# An antibody Fv against a Roseibium Rap1a/Tai family immunity protein

The starting design was an antibody Fv that sat across helices and an adjoining loop of its target, a Rap1a/Tai family immunity protein from Roseibium. All structures and binding effects described here were computed by a predictive model, and none was measured.

Target sequence: MRTFGLAVAACALVTLMDAKPAHALSGNDLFSACQYGRPVSKDVCYGYVVGALAQISAGRQQAQRDGTDYPWNICISNEYSYKQYVELFVAYLGDNKAQRHIDASWLFLSAMEDAIPCN

Starting design: VH: EVQLVQSGAEVKKPGSSVKVSCKASGGGILYDFISWVRQAPGQGLEWMGGIMALLGMINYAQKFQGRVTITADESTSTAYMELSSLRSEDTAVYYCARFPHGMDDPDDAHYSWGQGTLVTVSS VL: NFMLTQPHSVSESPGKTVTISCTRSSGSIRKNYVYWYQQRPGSAPTTVIYRNDKRPSGVPDRFSGSIDSSSNSASLTISGLKTEDEADYYCQSLDVSRQQWVFGGGTKLTVL

In silico complex, binder last:
């Protein structure tokens, strides 16, 4: 799941992985998982949020190593617990009902830009 | 309650390095922010850096960039701070502090400080 | 980046109330949480207030924190002052854009 089809074949051959049929969690999936108290739903919710935060951190570190700018205005800090990051995400999803059907990863990045900008 | 136990006092020569350990008891350090703060004799608190191990995120104070390395070993619940190219002005008590990030708990206020590690840099 | 300014010292009699200020030099004091630490001589610091106004377990309710937007400052208030409250007190906040902790210079509280 860490690989999105970033690769562009330089020699005019495009190889796409055919295993991508939409098993990506939607905003609706996360909205449900993050609001229920059942252990399995809670594990899915927290695992998703922590994984997404770790990916943002890794992307920022990679941009620093490459001498490029990280494209998202998101600054992770010790001011928030992981529970609070979940609450920020759920609040965003609640406020953006029309968009919840799209991939949760996009919604999470948008939620964090809204909640924890660097500027 | 999580308690932080630091390694013992050290005497170092200028130009050498020191590595201070901070072991958490009663819980892992994986889910927390572990901060490193020092205090020179008669002076205030000075932040050195910190680590959020679960996110792989490490932040260094600008003053110490290039001289400080902060790491964590999750299997032993221990954080480390290494300061290189030591000078006499690095003589201080070095503290670790835990800022909980909580996965499943209610508002958890278990903020902890280690007992401190005196590092003396002298010829 | 910003600085946090505290008075160098304050003093007050047992049983009275003392307030220690922490003024932020640029940007709003409300932008980032404020933390307060107590350090008795020869001891490690302890956290007495987190996230502006919350007390960790075991901290007496006579310790309280507050934020005042008009003076761009945070305050630590200790009511019913006791001789054991004699210590140095530090405020701290986070410069999120630089990901740096910022400490105040510390305030020595003397209980007469």
């Amino acid at each position: 799941m860490r690989t999105f089809g970033l690769a562009v074949a330089a020699c005019a051959l495009v190889t796409l992985m055919d295993a991508k049929p939409a098993h990506a969690l939607s905003g609706n999936d996360l909205f449900s998982a993050c609001q229920y108290g059942r252990p399995v739903s809670k594990d899915v919710c927290y695992g998703y949020v922590v994984g997404a935060l770790a990916q943002i951190s890794a992307g920022r570190q990679q941009a620093q190593r490459d001498g490029t700018d990280y494209p998202w205005n998101i600054c992770i800090s010790n001011e928030y617990s992981y529970k609070q990051y979940v609450e920020l995400f759920v609040a965003y999803l609640g406020d953006n009902k029309a968009q919840r059907h799209i991939d949760a990863s996009w919604l999470f990045l948008s939620a964090m830009e809204d909640a924890i900008p660097c500027n | 309650e999580v308690q932080l136990v630091q390694s013992g006092a050290e005497v170092k020569k200028p130009g050498s390095s020191v590595k201070v350990s901070c072991k958490a008891s009663g819980g892992g350090i994986l889910y927390d922010f572990i901060s490193w703060v020092r205090q020179a004799p008669g002076q205030g608190l000075e932040w050195m850096g910190g680590i959020m191990a679960l996110l792989g995120m490490i932040n260094y104070a600008q003053k110490f960039q290039g001289r400080v390395t902060i790491t964590a070993d999750e299997s032993t619940s221990t954080a480390y701070m290494e300061l290189s190219s030591l000078r006499s002005e690095d003589t201080a008590v070095y503290y670790c502090a835990r800022f909980p990030h909580g996965m499943d708990d209610p508002d958890d206020a278990h903020y902890s400080w280690g007992q401190g590690t005196l590092v003396t840099v002298s010829s | 980046n910003f600085m946090l300014t505290q008075p160098h010292s304050v003093s007050e009699s047992p049983g009275k109330t003392v307030t220690i200020s922490c003024t932020r030099s640029s940007g709003s004091i409300r932008k980032n949480y404020v933390y307060w630490y107590q350090q008795r001589p020869g001891s490690a610091p302890t956290t007495v207030i987190y996230r502006n106004d919350k007390r960790p377990s075991g901290v007496p309710d006579r310790f309280s924190g507050s934020i005042d937007s008009s003076s761009n400052s945070a305050s630590l208030t200790i009511s019913g002052l006791k001789t054991e409250d004699e210590a140095d007190y530090y405020c701290q906040s986070l410069d999120v854009s630089r990901q740096q902790w910022v400490f105040g210079g510390g305030t020595k509280l003397t209980v007469l």

The prefixes H: and L: mark the antibody's heavy and light chains, and residues without a prefix belong to the target. Numbering runs sequentially along each chain and follows no antibody convention.

In CDR-H2, H:Leu54 and H:Leu55 covered a hydrophobic helical patch formed by Val50, Leu53, Ala54 and Tyr82. CDR-H3 also reached Tyr82, along with Tyr46 and Lys42. The light chain lay along the loop from Cys75 to Glu79, and both chains met Asn78. Each mutant was compared with its parent, the best design up to that point.

## The helical patch and the neighbouring loop

Phenylalanine in place of H:Leu55 was predicted to diminish binding. The leucine had rested against Leu53, Ala54 and Tyr82 while its backbone hydrogen-bonded to Ser57. The mutant could not be placed reliably, so its contacts were unknown. Phenylalanine is also hydrophobic, but its broad, rigid ring may have been too large for this space.

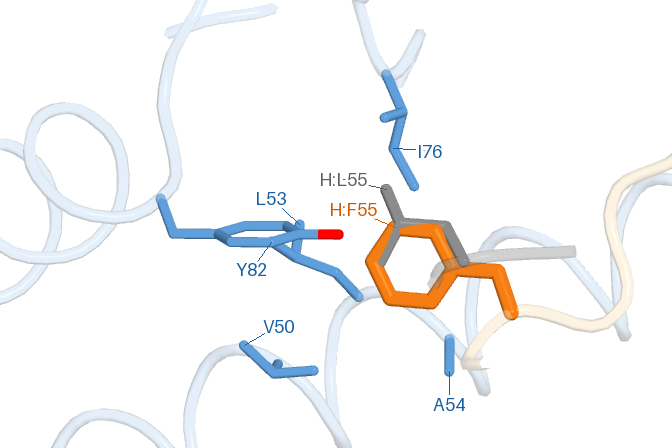
Phenylalanine in place of H:Leu55, with the old side chain gray, the new one orange, and target residues including Leu53, Ala54 and Tyr82 blue. In every panel, a dashed line is a polar contact in that particular model; the discussion ignores those that don't recur across predictions.

With lysine in place of L:Asn32 and isoleucine in place of L:Gln99, the predicted effect was negative. L:Asn32 in CDR-L1 had only grazed Glu79, whereas L:Gln99 in CDR-L3 had hydrogen-bonded to the backbone of Ile76. An isoleucine side chain cannot make that bond. This was a plausible cost, although no dependable pose emerged and the two substitutions could not be separated.

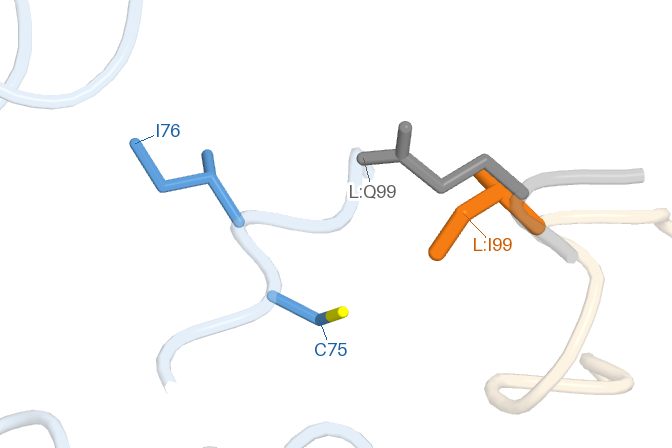
Isoleucine in place of L:Gln99, beside Cys75 and Ile76.

Threonine in place of H:Leu55, together with tyrosine in place of L:Leu94, was expected to hurt. The first leucine had covered the helical patch, and the second, in CDR-L3, had leaned on Ser77 and Glu79. The mutant's position was uncertain. Threonine may have offered the patch too little nonpolar surface, or tyrosine may have crowded the loop.

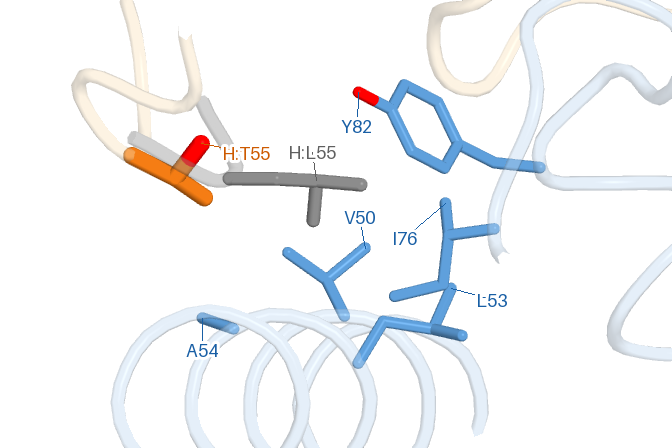
Threonine in place of H:Leu55, laid onto the parent's pose near Leu53, Ala54 and Tyr82.

A mutant with phenylalanine in place of H:Asp104 and leucine in place of L:Trp101 had a negative predicted effect. The CDR-H3 aspartate had formed a salt bridge with Lys42, and the CDR-L3 tryptophan had both pressed against Asn78 and hydrogen-bonded to it. The model settled on no clear arrangement. Neither new side chain can supply those polar interactions, so either loss could have mattered.

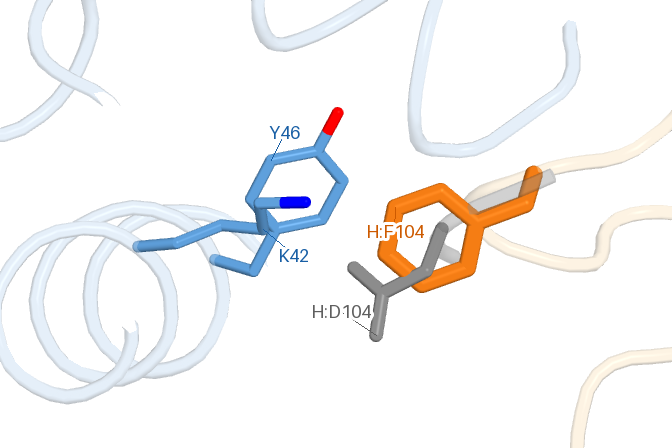
Phenylalanine in place of H:Asp104, with Lys42 and Tyr46.

Aspartate in place of H:Phe33 and asparagine in place of L:Arg51 were together predicted to diminish binding. The CDR-H1 ring had lain against Asn78, and the CDR-L2 arginine had hydrogen-bonded to Gln84. A new negative charge near Glu79 or the shorter reach of asparagine might have been responsible, but there was no trustworthy structure to check.

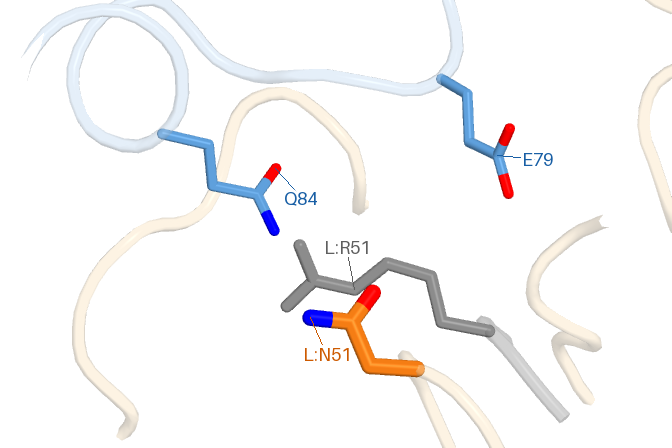
Asparagine in place of L:Arg51, near Glu79 and Gln84.

Tryptophan in place of H:Leu54, combined with lysine in place of L:Asn32, was expected to hurt. The leucine had fitted against Val50 and Tyr82, where a double ring may have lacked room. However, this mutant had no reliable pose, and the lysine near Glu79 was never tried alone, so the cause stayed open. The starting design remained the parent.

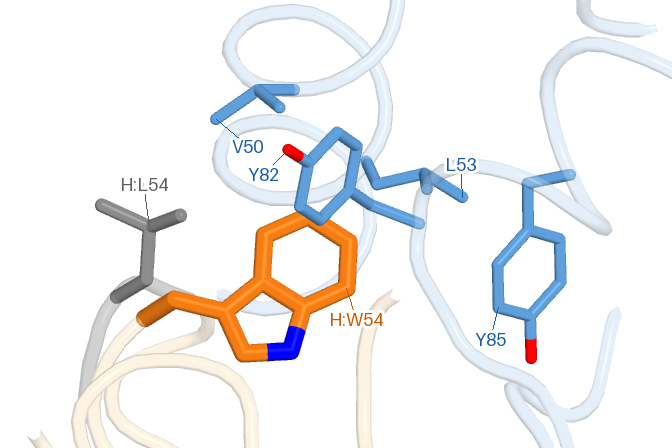
Tryptophan in place of H:Leu54, among Val50, Leu53, Tyr82 and Tyr85.

Isoleucine in place of H:Leu55 was predicted to boost binding greatly, and this mutant became the parent. Isoleucine kept the contacts with Leu53, Ala54 and Tyr82 and added Ile76, although the backbone hydrogen bond to Ser57 disappeared. Leucine and isoleucine have the same size, but isoleucine branches closer to the backbone. The gain therefore probably came from a shape that better spanned the helices and the loop.

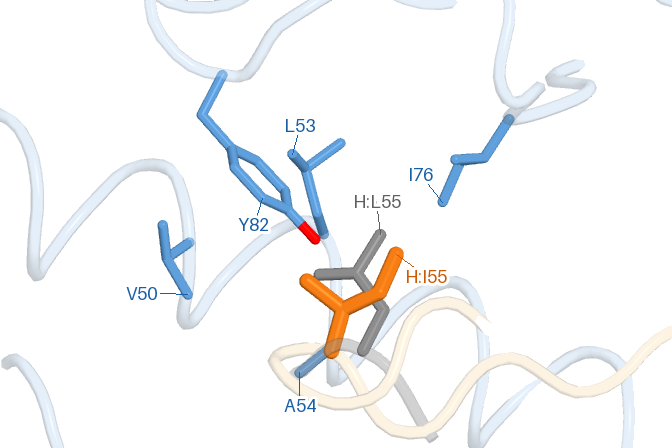
Isoleucine in place of H:Leu55, with Leu53, Ala54, Ile76 and Tyr82.

For isoleucine in place of H:Leu54, the predicted effect was negative. The new side chain kept Val50 but lost Tyr82. H:Ile55 also lost Tyr82, and H:His101 gave up its contact with Ser81 and its backbone hydrogen bond with Tyr82. New contacts from H:Tyr31 to Tyr82 and from H:Met52 to Asn78 apparently did not compensate. Here the same change in branching seemed to unsettle the neighbours, and leucine was retained.

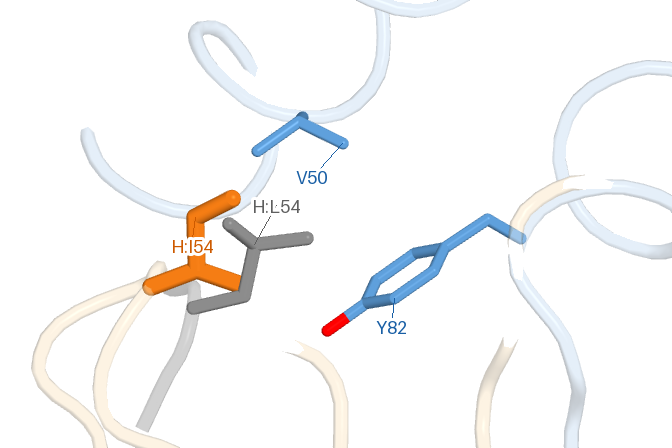
Isoleucine in place of H:Leu54, beside Val50 and Tyr82.

## The stretch from Asn78 to Gln84

Serine in place of H:Phe33 was predicted to leave binding about the same and was not adopted at this step. Serine still touched Asn78. H:Met52 and H:Tyr111 gained contacts with that residue, and H:Asp107 formed a salt bridge with Lys83. Meanwhile, hydrogen bonds from the H:Met103 backbone to Tyr46 and from L:Trp101 to Asn78 were lost. These changes may have cancelled out, leaving the aromatic ring dispensable.

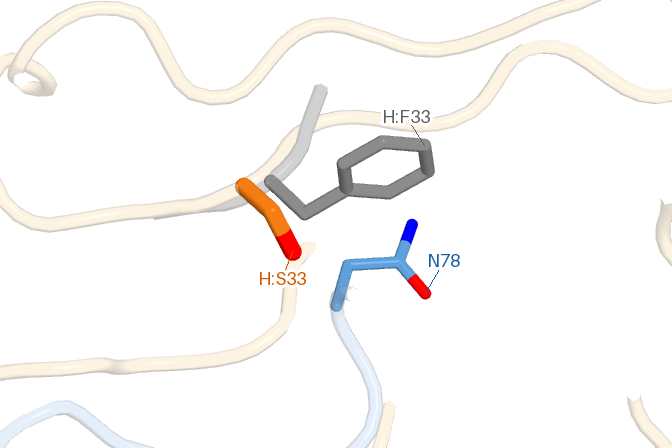
Serine in place of H:Phe33, next to Asn78.

Phenylalanine in place of H:Gly102 was expected to hurt severely. This CDR-H3 glycine had just brushed Ser81, Tyr82 and Lys83, and the mutant found no convincing placement. Light contact does not imply spare room: glycine may have let the loop approach closely, or adopt a backbone shape that phenylalanine could not.

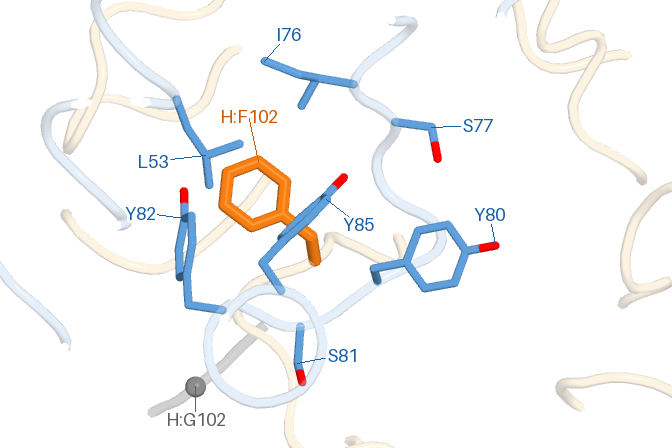
Phenylalanine in place of H:Gly102, laid onto the parent's pose near Tyr80, Ser81, Tyr82 and Tyr85.

Serine in place of H:Phe33, now with leucine in place of H:His101, had a positive predicted effect, and both were carried forward. Leucine lost the histidine's hydrogen bonds to the backbones of Asn78 and Tyr80. It still packed against Asn78, Ser81 and Tyr82 and kept the backbone-to-backbone bond with Tyr82. Serine only skimmed Asn78, H:Met52 gained Ser77, and the H:Met103 and L:Trp101 hydrogen bonds again disappeared.

Because serine alone had been neutral in the same parent, the gain pointed to leucine, at least alongside serine. Burying a polar group means stripping away its water, and the histidine's hydrogen bonds may not have repaid that cost.

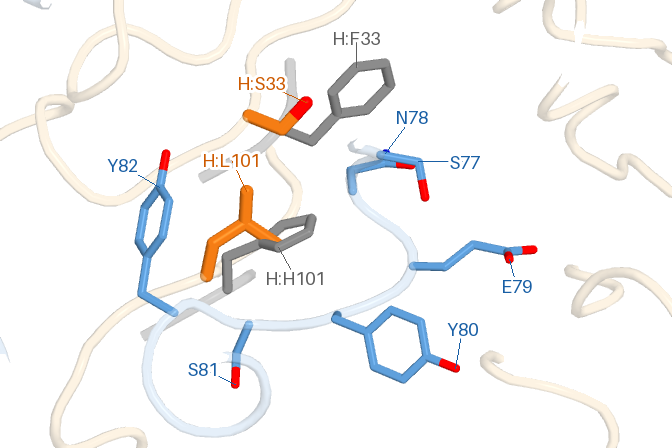
Leucine in place of H:His101 and serine in place of H:Phe33, along the target from Ser77 to Tyr82.

With glutamate in place of L:Arg51, the predicted effect was roughly neutral, and the parent kept its arginine. That arginine had hydrogen-bonded to Gln84 and the backbone of Glu79. Glutamate made no lasting contact, while H:Met52 picked up Asn78. Tolerance of a charge reversal suggested that these bonds contributed little overall.

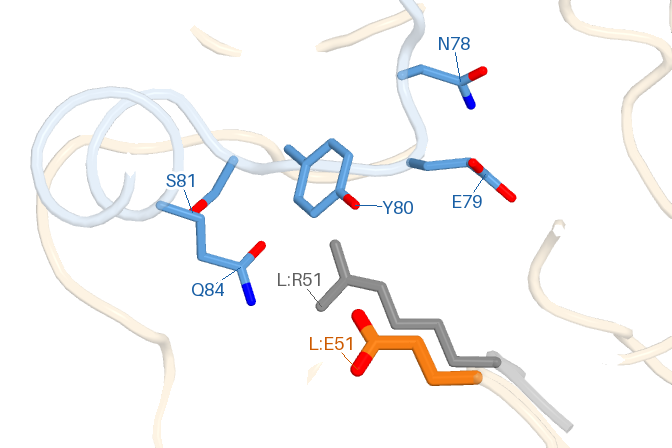
Glutamate in place of L:Arg51, near Glu79, Tyr80, Ser81 and Gln84.

## Around Cys75 and Ile76

Tyrosine in place of H:Ile55, paired with lysine in place of L:Val96, was predicted to diminish binding sharply. Tyrosine kept Leu53 and Ile76 and restored the backbone bond to Ser57, but lost Ala54 and Tyr82. In CDR-L3, lysine touched Cys75 as valine had. Added contacts to Asn78 from H:Met52, H:Tyr111 and L:Trp101 did not rescue the mutant. A poorly fitting ring would agree with the earlier phenylalanine result at this position, though a charge beside Cys75 may also have been costly.

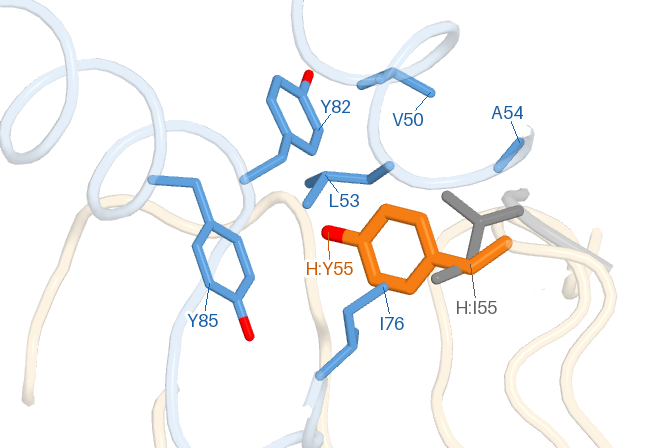
Tyrosine in place of H:Ile55, among Leu53, Ala54, Ile76 and Tyr82.

Proline in place of H:Tyr111 and isoleucine in place of L:Val96 were together expected to help, and both were kept. Neither tyrosine nor proline made steady contact with the target, and isoleucine met Cys75 just as valine had. Elsewhere, H:Phe99 gained packing against Asn78, and L:Asn32 against Glu79. Proline may have stiffened CDR-H3, or isoleucine may have covered Cys75 more fully, but the contacts did not show which mattered.

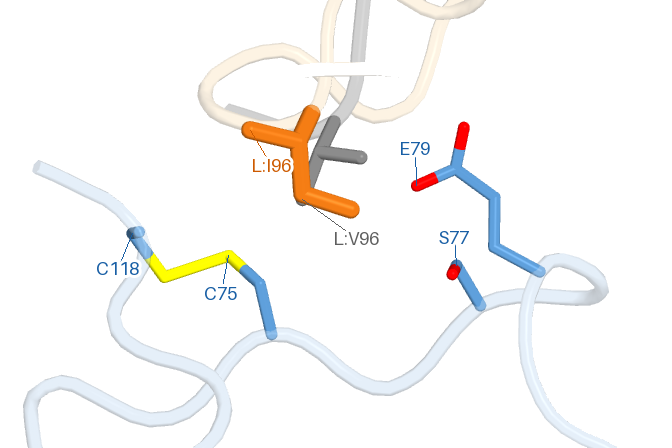
Isoleucine in place of L:Val96, with Cys75, Ser77, Glu79 and Cys118.

## The whole interface

The best design overall carried H:Ser33, H:Ile55, H:Leu101, H:Pro111 and L:Ile96. Its predicted binding was far better than that of the starting design, and its interface was modelled with confidence.

Final design: VH: EVQLVQSGAEVKKPGSSVKVSCKASGGGILYDSISWVRQAPGQGLEWMGGIMALIGMINYAQKFQGRVTITADESTSTAYMELSSLRSEDTAVYYCARFPLGMDDPDDAHPSWGQGTLVTVSS VL: NFMLTQPHSVSESPGKTVTISCTRSSGSIRKNYVYWYQQRPGSAPTTVIYRNDKRPSGVPDRFSGSIDSSSNSASLTISGLKTEDEADYYCQSLDISRQQWVFGGGTKLTVL

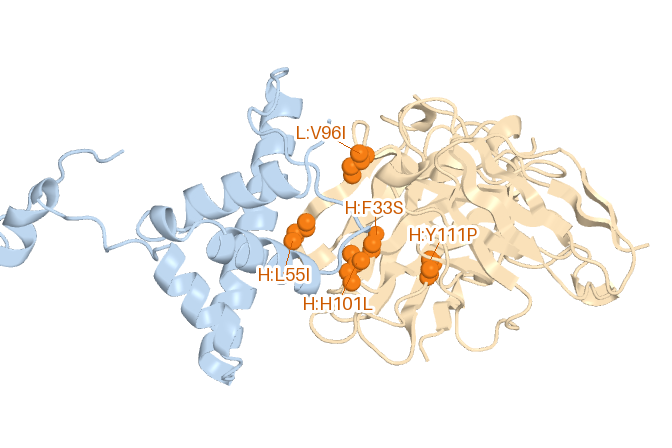
The whole final complex, with the target pale blue, the binder pale orange, and side chains that differ from the start as orange spheres.

The predictions favored closely fitting aliphatic side chains around Tyr82: leucine at H:54, isoleucine at H:55 and leucine at H:101, with H:Met52 and H:Met103 packed alongside. Along the target's loop, they favored a design with a branched hydrophobic residue at L:96 against Cys75, introduced together with proline at H:111. That design retained hydrogen bonds from L:Asn32 to Glu79 and from L:Gln99 to the Ile76 backbone. H:33 tolerated serine, and L:51 a reversed charge.

The clearest things to avoid were an aromatic ring at H:55, isoleucine at H:54 and bulk in place of H:Gly102. Paired substitutions also suggested caution about removing the polar contacts of L:Gln99, H:Asp104 or L:Trp101, without isolating any one. Around Tyr82, hydrophobic character alone was not enough, and the predictions favored a particular side-chain shape at each position.